# Editing a nanobody against a halobacterial UBC core domain

Our target was a UBC core domain-containing protein from Halobacteria, or possibly a single domain of it. The site was a largely helical surface that mixed nonpolar and polar side chains.

Target sequence: MDEELSKTKMQKQVGDLESSPLPNQYGWELEEDGLNLFVTLPCPKDGTAYELKVNFDNFPQQAPSYQFTEKWPNCPNINEDKGICIDGTRECYTAFNHDERREDWDPDRFNLTTTLQKIYHLMRK

Starting nanobody: EVQLQASGGGLVQAGGSLRLSCAASRSDFSMYVSGWYRQAPGKQRELVASITDEGSTKYPDSVKGRFAISRDNAENTVYLQMNSLKPEDTAVYYCNTIDSDYRLFWGQGTQVTVSS

In silico complex, binder last:
Amino acid sequence: MDEELSKTKMQKQVGDLESSPLPNQYGWELEEDGLNLFVTLPCPKDGTAYELKVNFDNFPQQAPSYQFTEKWPNCPNINEDKGICIDGTRECYTAFNHDERREDWDPDRFNLTTTLQKIYHLMRK
Amino acid sequence: EVQLQASGGGLVQAGGSLRLSCAASRSDFSMYVSGWYRQAPGKQRELVASITDEGSTKYPDSVKGRFAISRDNAENTVYLQMNSLKPEDTAVYYCNTIDSDYRLFWGQGTQVTVSS
Repeated sequence: MDEELSKTKMQKQVGDLESSPLPNQYGWELEEDGLNLFVTLPCPKDGTAYELKVNFDNFPQQAPSYQFTEKWPNCPNINEDKGICIDGTRECYTAFNHDERREDWDPDRFNLTTTLQKIYHLMRK
Repeated sequence: EVQLQASGGGLVQAGGSLRLSCAASRSDFSMYVSGWYRQAPGKQRELVASITDEGSTKYPDSVKGRFAISRDNAENTVYLQMNSLKPEDTAVYYCNTIDSDYRLFWGQGTQVTVSS
């Protein structure tokens, strides 16, 4: 996969996210470094900052990977041992021998904006 | 497929008011977080208001106190009340929404022109 193509596609995703109502509404802070996007997410329950790393290696051929960089929130479907396995995350299509699920990845259906909102919604629970 | 219909634009004199509407095409659609944006010629699109399903709102300083976003869940409609309009508010206004399944939908734009 051409790293420059992945970077260009990543930048489109980040631009779409910045155009959405989510970062302004919820106080998300974004920082790009190569093929990584670091998102600071204030916990909706108590304001504690969590840093989420989104990795775009081989994107859009594969889904981005979503992992907290140090501490992990205590919430459903977010597990340090298994990662974040939901629609739109790499972990959902490659973990536990899910080879048949690789074809379920669809970059036109699943994107950075909607996947981050799903993760953030889980953090509210 | 759900379509968002933005309407209510038009020509208004400075100091005037307009109310924009953004309605979903289906009654079984759920608006989770919605936004109003504007784009003037040659400029990037900018957010001017956002609202959550719980009613929490946010505005940039450029419109705070003049614009008010509101929602009607029964009609699946989000409104933008624009008061004390200035010529620099002239733009195409767009709405978007994220539904309960976290899908992002955009409406077509509606032109707002504020004459001096």

Residues are numbered sequentially along each chain, without an antibody scheme. Every structure and binding effect here was computed; none was measured.

At the start, binder V33 in CDR1 lay against target P21 and L22, and binder I98 in CDR3 also touched L22. CDR2 gathered around target Q25, with binder E54 forming a salt bridge to target R124. Binder Y32 and Y102 both met target Q117. From there, a script chose edits, making each candidate from the running best.

## T52->L + K58->N

For binding to the target, T52->L + K58->N was predicted to be detrimental. Both CDR2 residues had rested against target Q25, with T52 also touching Y26. The candidate could not be placed reliably, so we had no new contacts to inspect. Leucine may have suited these polar neighbors poorly, or asparagine may have lacked lysine's reach. The starting design stayed.

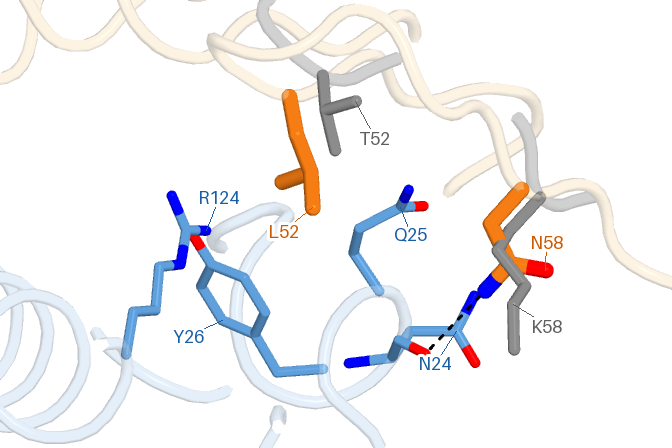
T52->L + K58->N near target Q25, Y26 and R124, with old side chains in gray, new ones in orange and target residues in blue. Each close-up shows one of several predicted models, with close polar atoms joined by dashes; some don't hold up in repeat predictions, and the text doesn't count them.

## T52->D + T57->V

Next came T52->D + T57->V, and the computed verdict was an improved binder. In CDR2, aspartate kept the contact with target Q25, hydrogen-bonded to Y26 and formed a salt bridge with R124. Binder position 57 only grazed Q25 before and after, while binder S56 lost a hydrogen bond to it. A negative charge near arginine was the likelier explanation, though neither edit was tested alone. Both were carried forward.

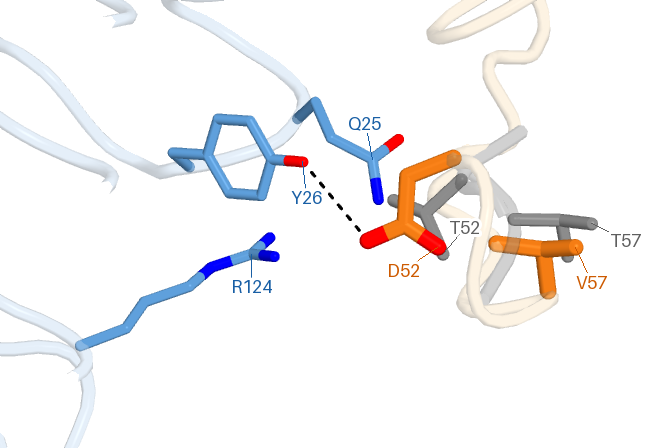
T52->D + T57->V beside target Q25, Y26 and R124.

## V33->I

In simulations of the complex, the V33->I candidate was predicted to bind far less favorably than the running best. This CDR1 valine had nestled among target P21, L22 and Q25; with isoleucine, no dependable arrangement emerged. Isoleucine is only one carbon larger, which suggested very little spare room. Valine stayed.

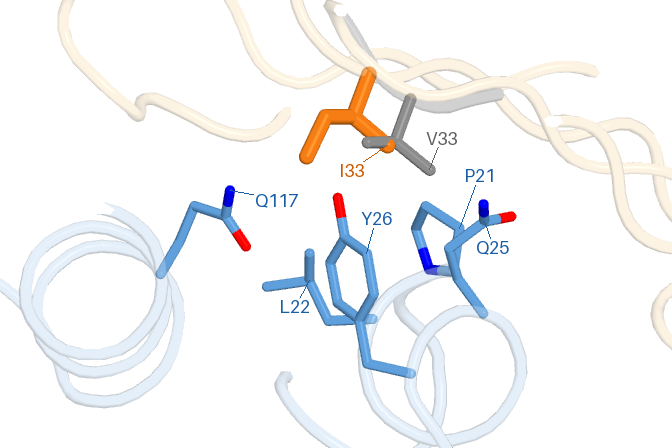
V33->I among target P21, L22, Q25 and Y26.

## Y102->N + L104->N

The predicted outcome of Y102->N + L104->N was a large loss of binding. In CDR3, Y102 had lain along target T114, Q117 and K118, and L104 against target S20. The new complex was too uncertain to read. Small polar amides may have removed useful packing, but we could not assign the loss to either edit, and both were dropped.

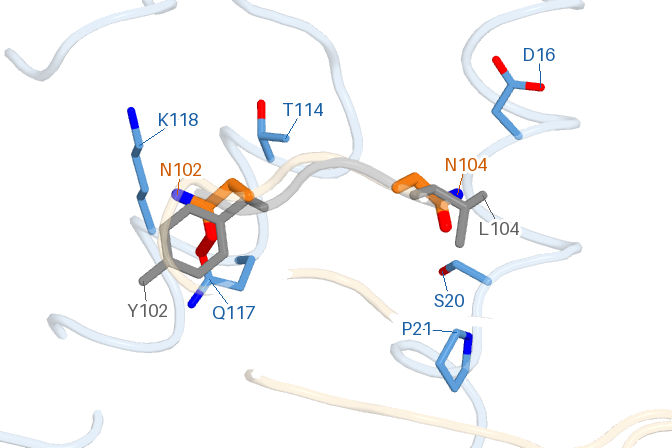
Y102->N + L104->N with target S20, T114, Q117 and K118.

## Y102->A

Upon Y102->A, the modelled complex formed more readily. Alanine gave up tyrosine's packing against target Q117 and K118 and sat against T113 and T114. The backbone of binder D99 gained a hydrogen bond to Q117, while binder Y32 and D52 gained packing against target L22 and Y26, respectively. Binder Y37 and W106 lost contacts with target S19. A smaller side chain perhaps let CDR3 settle better against the helix. This became the running best.

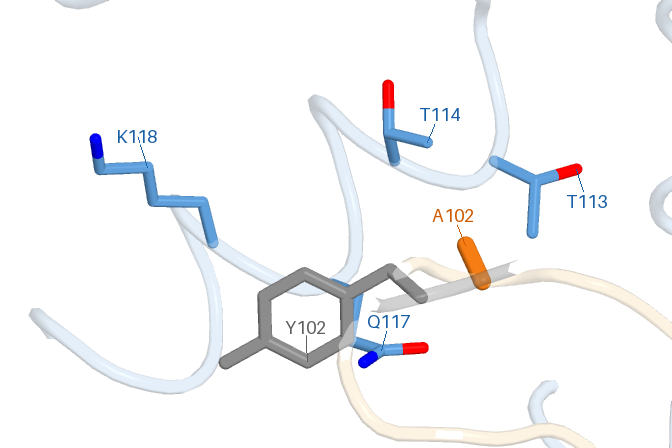
Y102->A next to target T113, T114, Q117 and K118.

## Y32->W + S50->F

With Y32->W + S50->F applied, binding was expected to be greatly reduced. In CDR1, Y32 had touched target L22 and Q117 and hydrogen-bonded to R124; in CDR2, S50 had hydrogen-bonded to target Q25. No trustworthy placement was found. Both replacements were larger, and phenylalanine could not supply serine's hydrogen bond, so crowding and lost polarity were both plausible. Neither edit was kept.

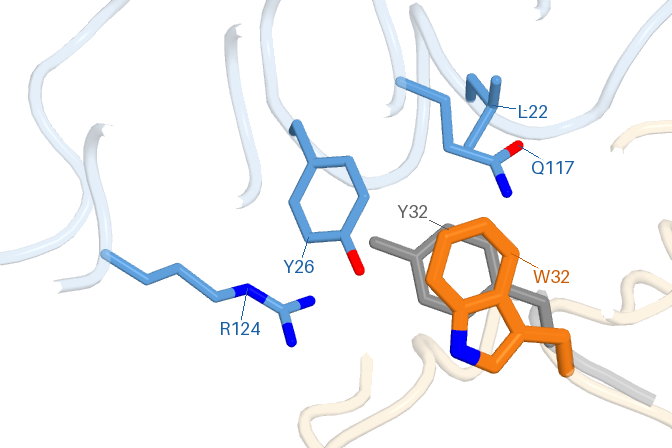
Y32->W, laid onto the earlier design's pose, near target L22, Y26, Q117 and R124.

## Y32->W + V33->T

For predicted binding, Y32->W + V33->T was detrimental. Tryptophan touched target H121 in place of tyrosine's contacts with L22, Q117 and R124. Threonine stayed against target P21, L22 and Q25 and hydrogen-bonded to Y26. Beyond CDR1, binder D52 lost its salt bridge, and the I51 backbone lost its hydrogen bond to Q25. The larger ring, or a hydroxyl in a nonpolar spot, may have unsettled the fit. The pair was set aside.

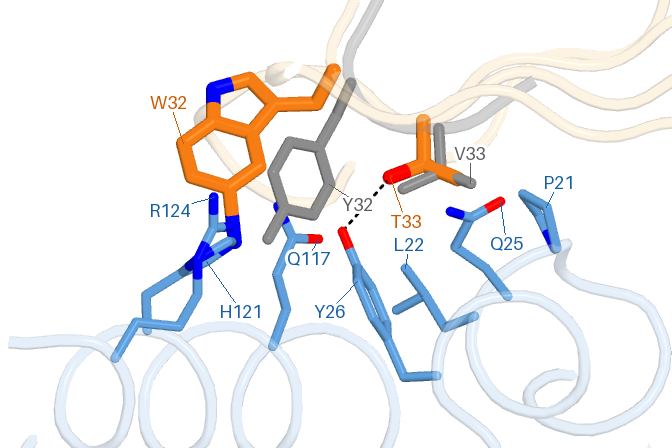
Y32->W + V33->T with target P21, L22, Y26, Q117 and H121.

## Y32->R

For the Y32->R candidate, the computed verdict was an impaired binder. Arginine merely brushed target Q117, giving up the packing against L22 and the hydrogen bond to R124. The backbones of binder D99 and S100 also lost their hydrogen bonds to Q117. A long, positive side chain may have been unwelcome near R124, with consequences reaching from CDR1 into CDR3. Tyrosine stayed.

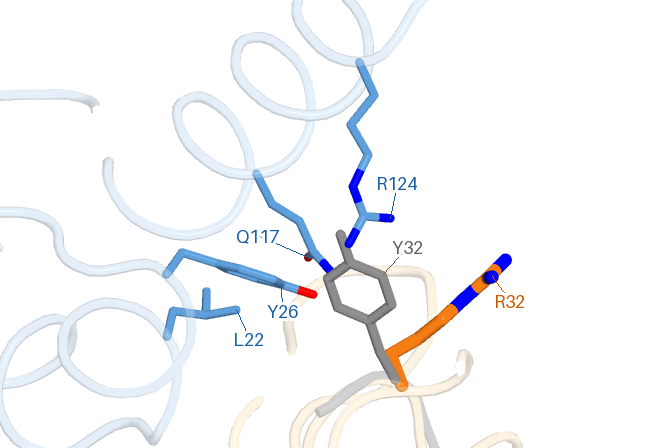
Y32->R beside target L22, Y26, Q117 and R124.

## D52->Y + A102->V

In simulation, the D52->Y + A102->V candidate was computed to bind far less favorably than the running best, and its position on the target was unresolved. Tyrosine removed the CDR2 charge that had paired with target R124, while valine added branching where CDR3 met target T113 and T114. Either could have spoiled the fit, and neither went forward.

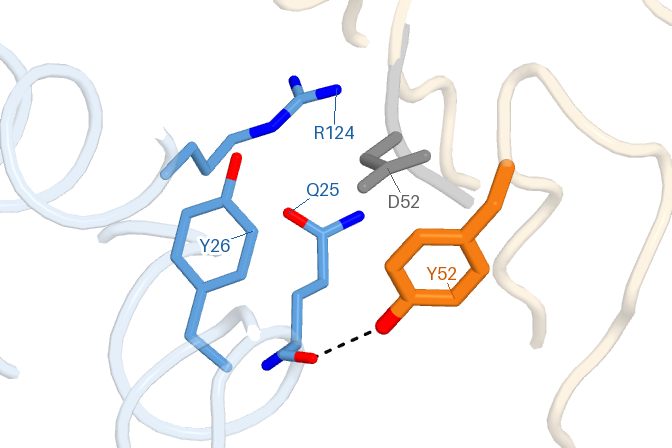
D52->Y near target Q25, Y26 and R124.

## S50->W + D101->E

The computed outcome of S50->W + D101->E was a steep loss of binding. Binder S50 had hydrogen-bonded to target Q25, whereas D101 in CDR3 had scarcely reached target T114. Forcing an indole ring into serine's space seemed the likelier problem, but without a reliable structure or separate edits, that remained an inference. Both were discarded.

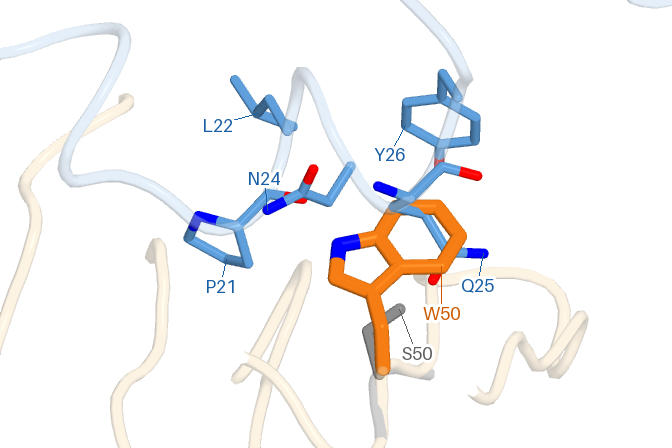
S50->W, laid onto the earlier design's pose, with target P21, N24, Q25 and Y26.

## S100->W

Upon S100->W, the complex was predicted to form more readily. This CDR3 position kept its backbone hydrogen bond to target Q117, and the new ring leaned against target H121. Binder Y32 also gained contact with target Y26. Tryptophan apparently covered surface that serine could not reach, and the edit joined the running best.

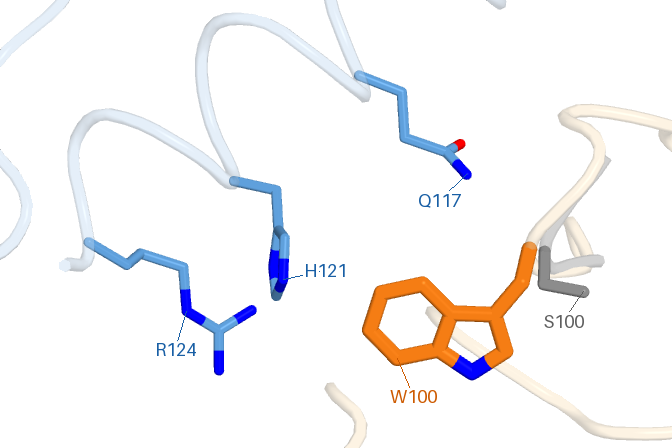
S100->W alongside target Q117, H121 and R124.

## G35->D + I98->L

With G35->D + I98->L applied, modelled binding was sharply reduced. In CDR1, G35 had only skimmed target P21, and aspartate now hydrogen-bonded to Q25. In CDR3, position 98 kept target L22 but traded P21 for Y26. The whole binder shifted: CDR3 picked up other contacts, but V33 lost target P21, and binder Y32 lost target L22 and Y26. The new contacts seemingly could not repay that disturbed packing, and the pair was dropped.

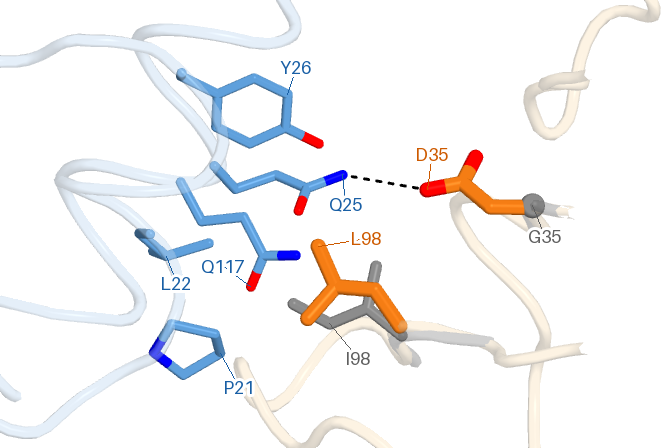
G35->D + I98->L, with the old binder laid onto the new pose, near target P21, L22, Q25 and Y26.

## Y32->R + A102->Y

For binding to the target, Y32->R + A102->Y was computed to be strongly detrimental. Arginine hydrogen-bonded to target Q117 but gave up the ring's packing against L22, Y26 and Q117. Tyrosine at 102 left target T113 for T114, Q117 and K118, with a backbone hydrogen bond to Q117. Binder D52, N96 and D99 lost hydrogen bonds. Each replacement had fared worse alone in earlier comparisons, so both probably contributed. Neither was kept.

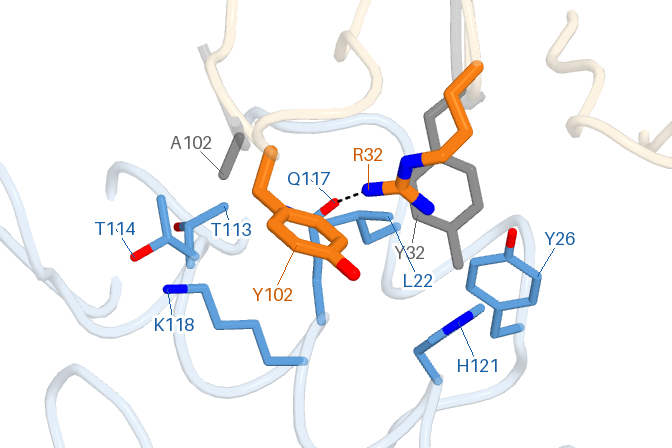
Y32->R + A102->Y with target L22, Y26, T114, Q117 and K118.

## Y32->H + V33->R

Then came Y32->H + V33->R, and the predicted verdict was a severely impaired binder. Together, the original CDR1 residues had covered target P21, L22, Q25, Y26 and Q117. Their replacements yielded no credible binding geometry. A long, charged arginine probably fitted poorly in valine's space, although histidine's share was unknown. The running best stood.

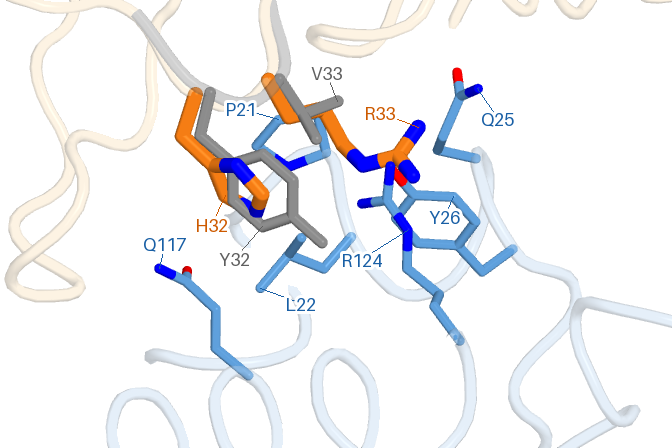
Y32->H + V33->R, laid onto the earlier design's pose, among target P21, L22, Y26 and Q117.

## Y32->Q + S50->T

In the simulated complex, the Y32->Q + S50->T candidate was predicted to bind more favorably than the running best. Glutamine in CDR1 still touched target L22 and Q117 and now hydrogen-bonded to Y26 and Q117. Threonine in CDR2 kept the hydrogen bond to target Q25 and added packing there. Binder W100 gained packing against target Q117 and Y120, and N96 against P21, although both, along with D52, lost hydrogen bonds. A slim amide that can donate and accept hydrogen bonds may have helped, as may threonine's extra methyl. The edits went forward together.

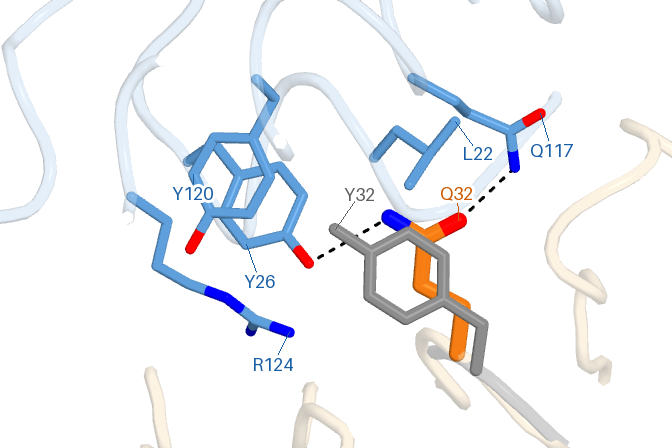
Y32->Q near target L22, Y26, Q117 and Y120.

## V33->G

The predicted outcome of V33->G was a large loss of binding. Valine had contacted target P21, L22, Q25 and Y26, and without its side chain the binder found no convincing placement. Glycine presumably left a hollow and may have loosened CDR1. Together with the isoleucine result, this suggested a narrow size preference. Valine was retained.

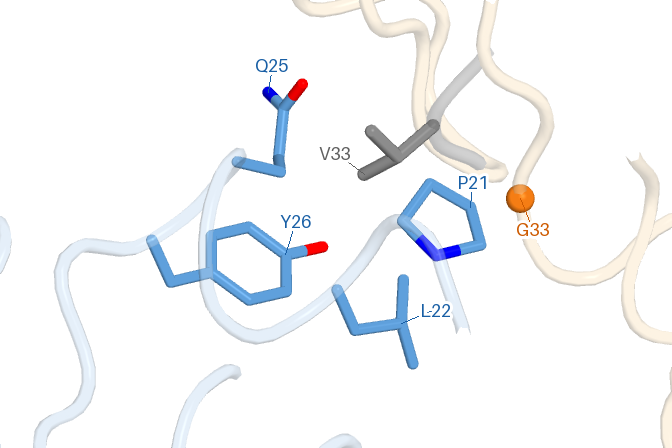
V33->G among target P21, L22, Q25 and Y26.

## A102->F

Upon A102->F, the modelled complex formed much less readily. Like tyrosine, phenylalanine lay along target T114, Q117 and K118, and it gave up alanine's contact with T113 and backbone hydrogen bond to Q117. Contacts with target S19 returned, but binder Q32 lost its hold on L22 and Y26, and binder D53 lost a salt bridge to R124. A ring here seemed to prop CDR3 into a poorer fit. Alanine stayed.

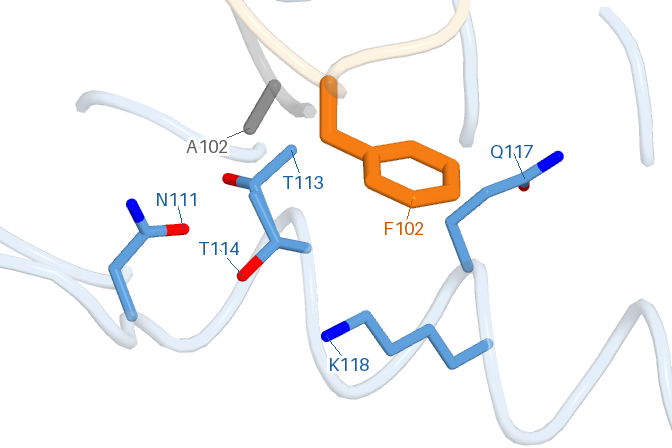
A102->F beside target T113, T114, Q117 and K118.

## Y32->Q + S50->T + T52->D + T57->V + S100->W + Y102->A

The overall best design carried these edits and was predicted to bind far better than the start, with a confidently modelled interface.

Final nanobody: EVQLQASGGGLVQAGGSLRLSCAASRSDFSMQVSGWYRQAPGKQRELVATIDDEGSVKYPDSVKGRFAISRDNAENTVYLQMNSLKPEDTAVYYCNTIDWDARLFWGQGTQVTVSS

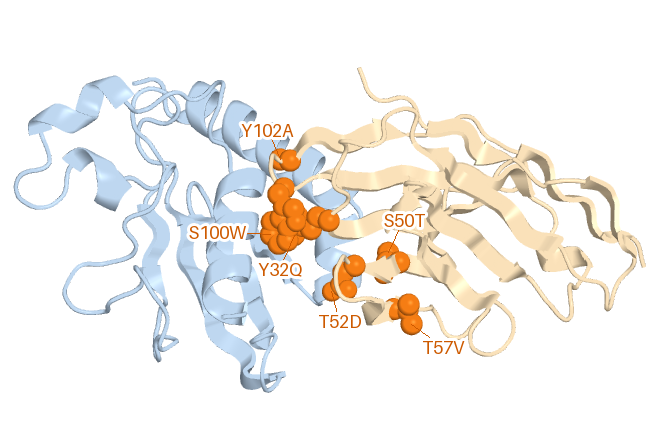
The whole final complex, with the target in pale blue, the binder in pale orange and side chains that differ from the start as orange spheres.

So what did this target want? Against target P21 and L22, the predictions favored closely fitted nonpolar side chains: valine at binder position 33, with I98 alongside. Around target Y26, Q117 and Q25, they favored glutamine at 32 and threonine at 50, a benefit seen only as a pair. Near target R124, they favored an acidic CDR2. Aspartate at 52 arrived with V57 and a salt bridge, although in the final model binder D53 and E54 held that role. In CDR3, they favored a large aromatic at 100, finally lying against target Q117, Y120 and R124, and a small residue at 102, with the loop's backbone hydrogen-bonding to Q117.

The predictions disfavored enlarging or removing the side chain at 33, arginine at 32 and aromatic rings at 102. Tryptophan at 32 and bulky residues at 50 or 52 also fared poorly, though only in paired edits. Overall, they favored a binder that stayed compact where it met the target closely and carried its added bulk at position 100.